The target was the CRISPR-associated endoribonuclease Cas2 from Ferrovum.

Target sequence: MRLWMICYDITDDHARREMEKLLYGFGEKVNFTVFECTLQARQFDALWQRMVALINEGSDSLRAYPLCTWCEERVAFEGRGRRPGLPIDWII

Starting antibody Fv, numbered sequentially along each chain: VH: QVQLQESGPGLVAPSQSLSITCTVSGFSLTSYPVNWVRQPPGKGLEWLGMIFDDGYTDYNSALKSRLSISKDNSKSQVFLKMNSLHTDDTARYYCARLGIGAYAYWGQGTTLTVSS VL: DIVLTQSPASLSASVGETVTITCRASGNILGLLAWYQQKQGKSPQLLVYSASNLEDGVPSRFSGSGSGTQYSLKINSLQPEDFGSYYCQHDLDSPSTFGGGTKLEIK

All structures and binding effects were computed rather than measured, and they may be mistaken.

The first candidate, VL L32H in CDR-L1, was predicted to be severely damaging relative to the starting design. The leucine had rested against target G25 and F26, whereas the histidine variant could not be placed reliably on the target. A polar ring probably suited this nonpolar patch poorly.

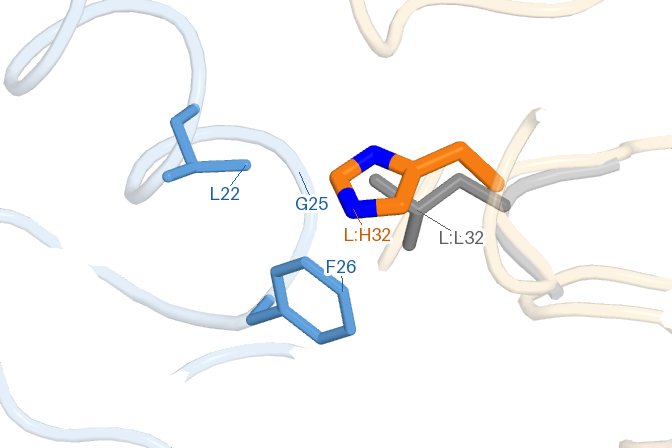
VL L32H, overlaid on the earlier pose, near target L22, G25 and F26, with the old side chain gray, the new one orange and target residues blue. The close-ups each come from a single predicted structure, whose polar contacts are dashed; some don't hold up in repeat predictions, and the text doesn't count them.

VH G101S in CDR-H3 came out far behind in the prediction. The glycine had formed a backbone-to-backbone hydrogen bond with target Y24, and serine left no dependable binding mode. Such a close approach may have required glycine's small size or conformational freedom.

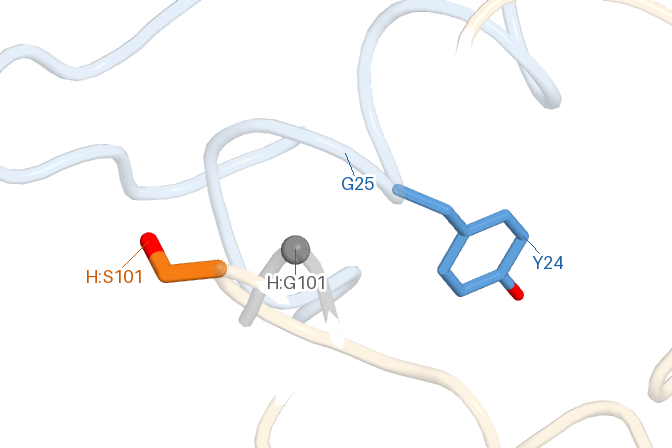
VH G101S beside target Y24 and G25.

The neighboring substitution VH I100H was predicted to be advantageous and became the reference. Isoleucine had contacted target F26 and G27, while histidine lay against target W90 in an altered binding orientation. VH D53 gained a hydrogen bond and packing with target Y24, and VH L98 reached target G25. The bond from VH G101 to target Y24 disappeared, as did the contact of VL L32 with target G25. The benefit may have come from this wider rearrangement as much as from the ring itself.

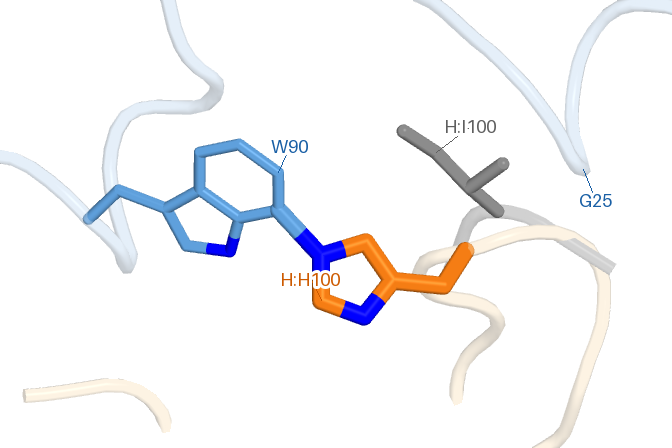
VH I100H with target G25 and W90, the old binder overlaid on the new pose.

For VL S94G in CDR-L3, the prediction was a large setback. Serine had hydrogen-bonded to target E18 through the backbone and also to target K21. Glycine made backbone bonds to both, but the Fv moved and VL L30 lost contact with target Q49. Added flexibility may have unsettled the loop.

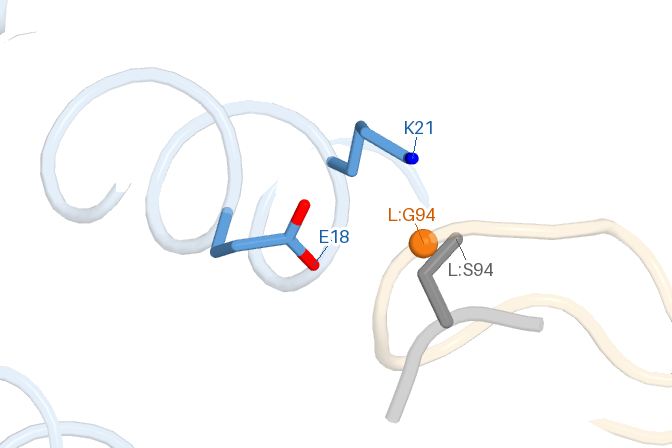
VL S94G next to target E18 and K21.

VL A51I in CDR-L2 also came out behind in the prediction. Neither residue touched the target consistently, yet contacts were lost between VH L98 and target G25, VL L30 and target Q49, and VL L32 and target A46. The bulkier, branched side chain may have displaced neighboring loops.

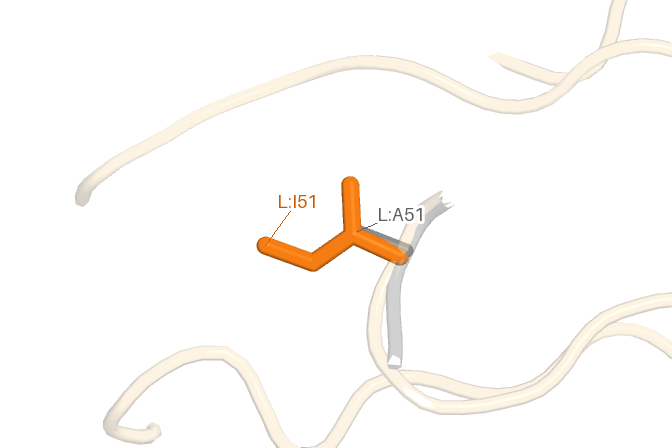
VL A51I, the old binder overlaid on the new pose, with no target residue near enough to show.

VL S94N was predicted to be tolerated, and the reference was unchanged. Asparagine hydrogen-bonded to target K21 and lay against it, although the backbone bond to target E18 was gone. Together with the glycine result, this suggested that a small polar side chain sufficed here, perhaps by keeping the loop less flexible.

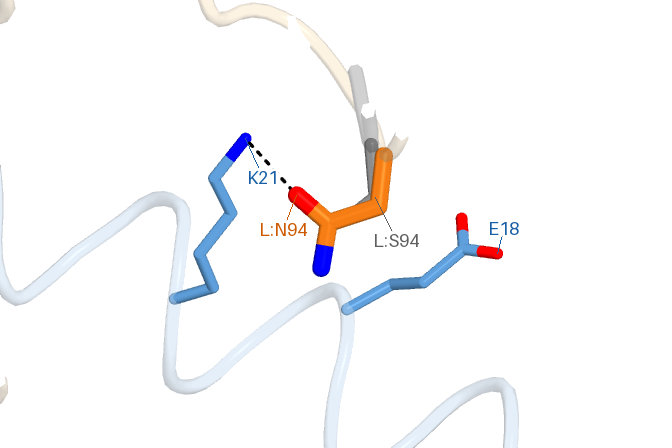
VL S94N with target E18 and K21.

Lengthening an acidic CDR-H2 residue by VH D54E was predicted to be damaging. The salt bridge with target R17 persisted, but glutamate also brought its charge near target E20. Repulsion from this acidic neighbor on the same helix plausibly explained the decline.

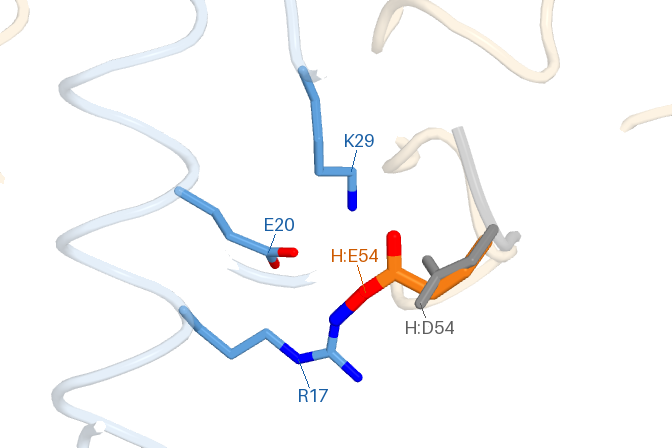
VH D54E among target R17, E20 and K29.

VH D53S fell far behind the reference in the prediction, with no reliable placement on the target. Aspartate had formed a salt bridge with K29 on a target strand and had hydrogen-bonded and packed with target Y24. These interactions apparently outweighed its proximity to target E20, and a short, neutral serine probably could not replace them.

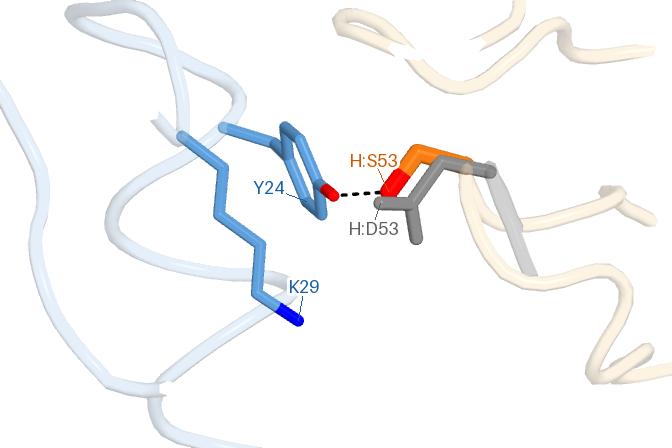
VH D53S near target Y24 and K29.

Severe damage was likewise predicted for VH L98D in CDR-H3. Leucine had covered target G25, and the aspartate variant yielded no credible complex. The likely cost was burying a negative charge where a hydrophobic side chain had met the target helix.

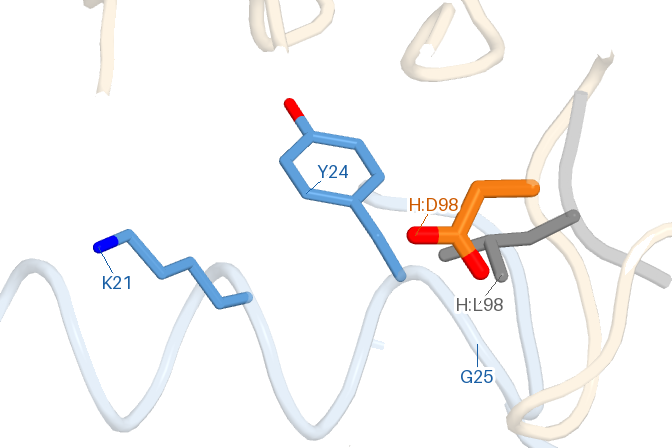
VH L98D, overlaid on the earlier pose, with target K21, Y24 and G25.

VL D93E in CDR-L3 came out ahead in the prediction and was carried forward with VH I100H as the new reference. Both acids formed a salt bridge with target R50, and VL S94 lost its hydrogen bond to target K21. The longer side chain may have reached the arginine with less strain, but the contacts alone did not explain the gain.

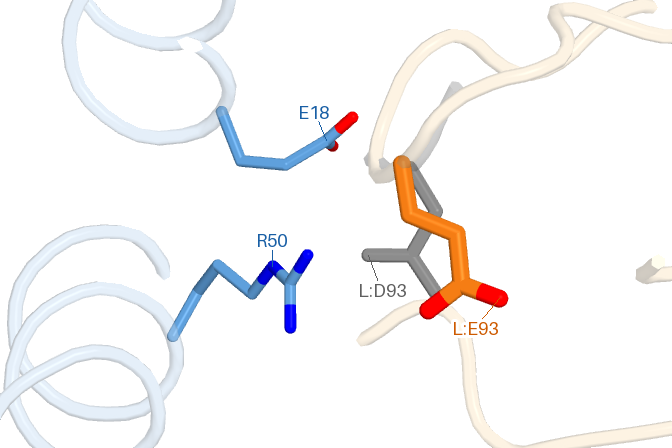
VL D93E with target E18 and R50.

VH Y103F in CDR-H3 was predicted to be neutral and was not retained. Neither aromatic residue made a persistent contact with the target, so the tyrosine hydroxyl appeared dispensable.

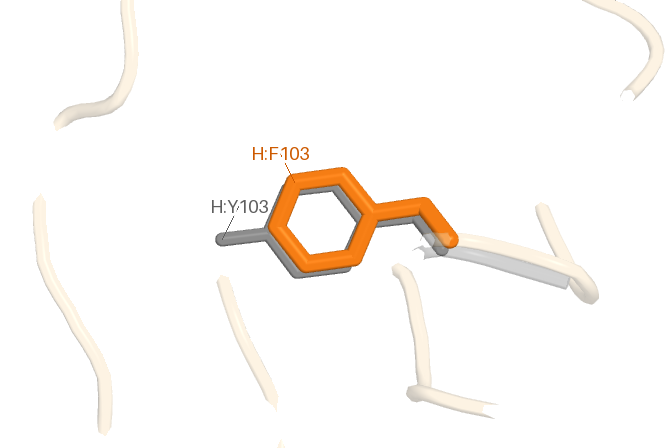
VH Y103F, with no target residue near enough to show.

The prediction placed VL L32V behind the reference. Leucine now bridged target F26 and A46, which lay on separate helices, whereas valine contacted target G25 and F26. As the Fv repositioned, VL L30 and L92 gained contact with target F26, VH F52 exchanged target R17 for Y24, and VH D53 lost its interactions with target Y24. Valine was probably too short to span the two helices.

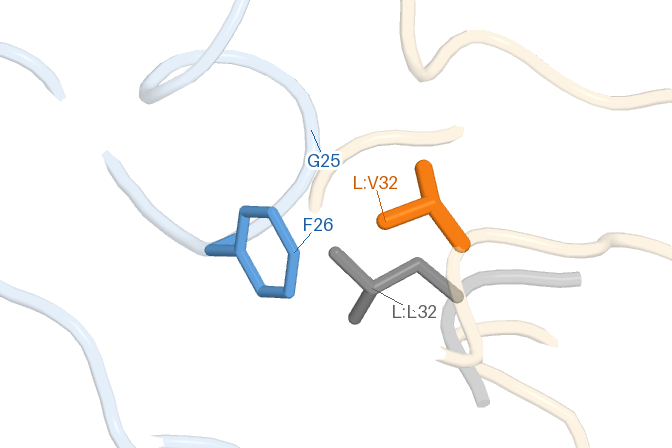
VL L32V beside target G25 and F26, the old binder overlaid on the new pose.

VL N53Y in CDR-L2 was predicted to be damaging. Asparagine had hydrogen-bonded to target Q40 and R42, while tyrosine merely lay against them. VH L98 also lost contact with target Y24, and a new salt bridge between VH D58 and target K21 did not compensate. This polar site seemed to favor a compact amide over an aromatic ring.

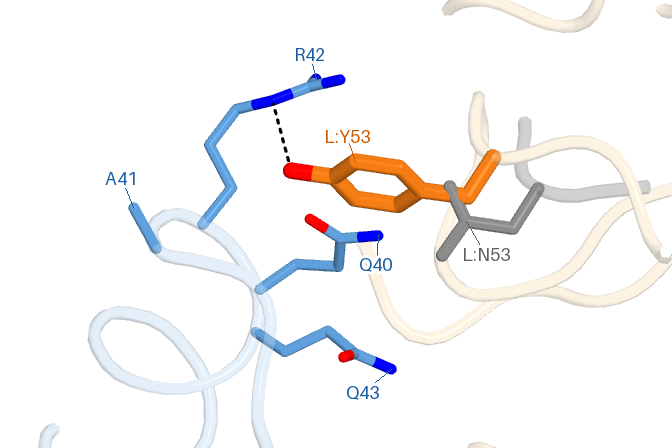
VL N53Y alongside target Q40, A41, R42 and Q43.

With VH D53E, the prediction was essentially level, and aspartate was kept. Glutamate preserved the salt bridge with target K29 and the hydrogen bond and packing with target Y24, while remaining near target E20. In light of the serine result, the carboxylate appeared to matter more than side-chain length.

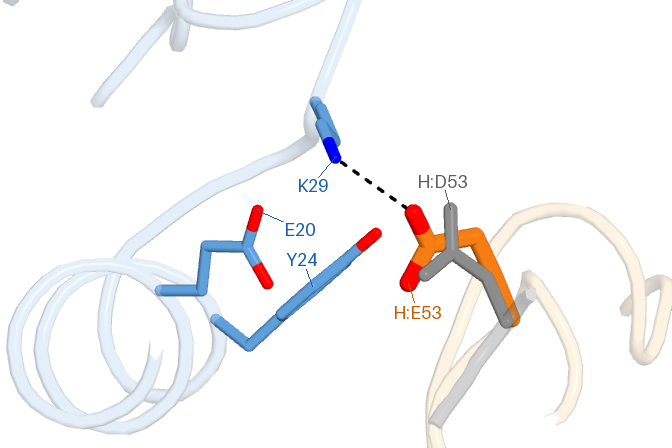
VH D53E among target E20, Y24 and K29.

VH T57I in CDR-H2 was predicted to be tolerated but was not adopted. Neither residue engaged the target consistently. The adjacent VH D58 gained a salt bridge with target K21, without any evident overall benefit.

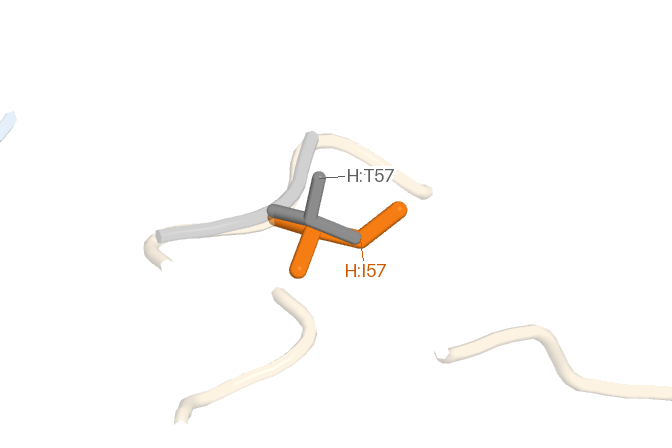
VH T57I, with no target residue close enough to draw.

VL N53H came out far behind in the prediction. Histidine retained a hydrogen bond to target Q40 and lay against it, but no longer bonded to target R42. A backbone bond between VH H100 and target G25 was lost, along with the contact between VL L32 and target A46, although VH D58 again paired with target K21. As with tyrosine, a ring seemed unable to reproduce the amide's bonding to both partners.

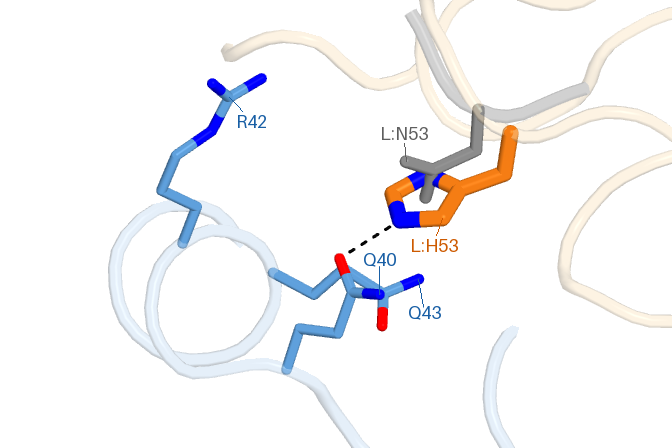
VL N53H near target Q40, R42 and Q43.

Little net change was predicted for VL S52F in CDR-L2, and serine was kept. Its hydrogen bond to target R42 gave way to contact with the phenyl ring, and VL S50 and N53 also lost their bonds to that arginine. The new packing, with a hydrogen bond gained between VH T30 and target R80, may have offset these losses.

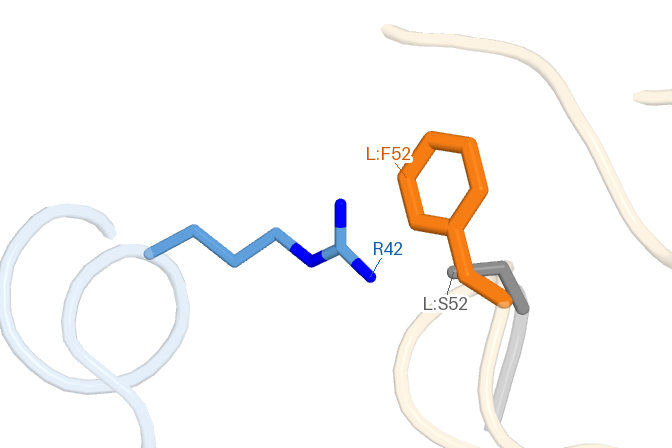
VL S52F beside target R42.

VL L32A was predicted to be damaging. Alanine still touched target F26 but no longer reached A46, and the Fv settled differently. VL L30 gained contact with target F26, while VH M50, F52 and D53 lost packing with target K21, R17 and Y24, respectively. The histidine, valine and alanine results together suggested a need for both leucine's hydrophobicity and its reach.

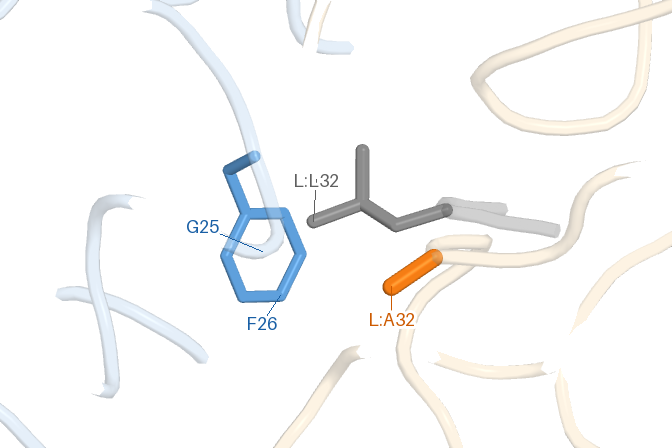
VL L32A with target G25 and F26, the old binder overlaid on the new pose.

The best design overall was VH I100H/VL D93E. It came out far ahead of the starting design in the prediction, and its interface was modelled with moderate confidence.

Final sequence: VH: QVQLQESGPGLVAPSQSLSITCTVSGFSLTSYPVNWVRQPPGKGLEWLGMIFDDGYTDYNSALKSRLSISKDNSKSQVFLKMNSLHTDDTARYYCARLGHGAYAYWGQGTTLTVSS VL: DIVLTQSPASLSASVGETVTITCRASGNILGLLAWYQQKQGKSPQLLVYSASNLEDGVPSRFSGSGSGTQYSLKINSLQPEDFGSYYCQHDLESPSTFGGGTKLEIK

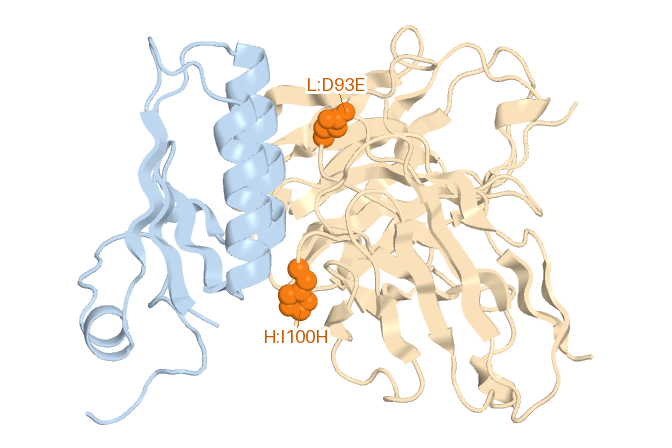
The whole final complex, with the target pale blue, the binder pale orange and side chains that differ from the start as orange spheres.

For this target, the predictions favored a nonpolar center with close backbone contact. VH L98 covered target Y24 and G25, and VL L32 spanned target F26 and A46. Histidine was preferred to isoleucine at VH 100 and glycine to serine at VH 101, and both residues formed backbone bonds with target G25 in the final model. VH P33, M50, F52 and Y56 and VL L30 and L92 supplied further packing but were not varied.

Around this center, the predictions favored acids matched in length to the target's basic residues: aspartate at VH 54 for R17, glutamate at VL 93 for R50, and either at VH 53 for K29. They also favored asparagine at VL 53 for target Q40 and R42, and serine or asparagine at VL 94. The changes predicted to be best avoided were charge at VH 98, a shorter or polar residue at VL 32, loss of the acid at VH 53, extension of VH 54 toward target E20, rings at VL 53, bulk at VL 51 and glycine at VL 94.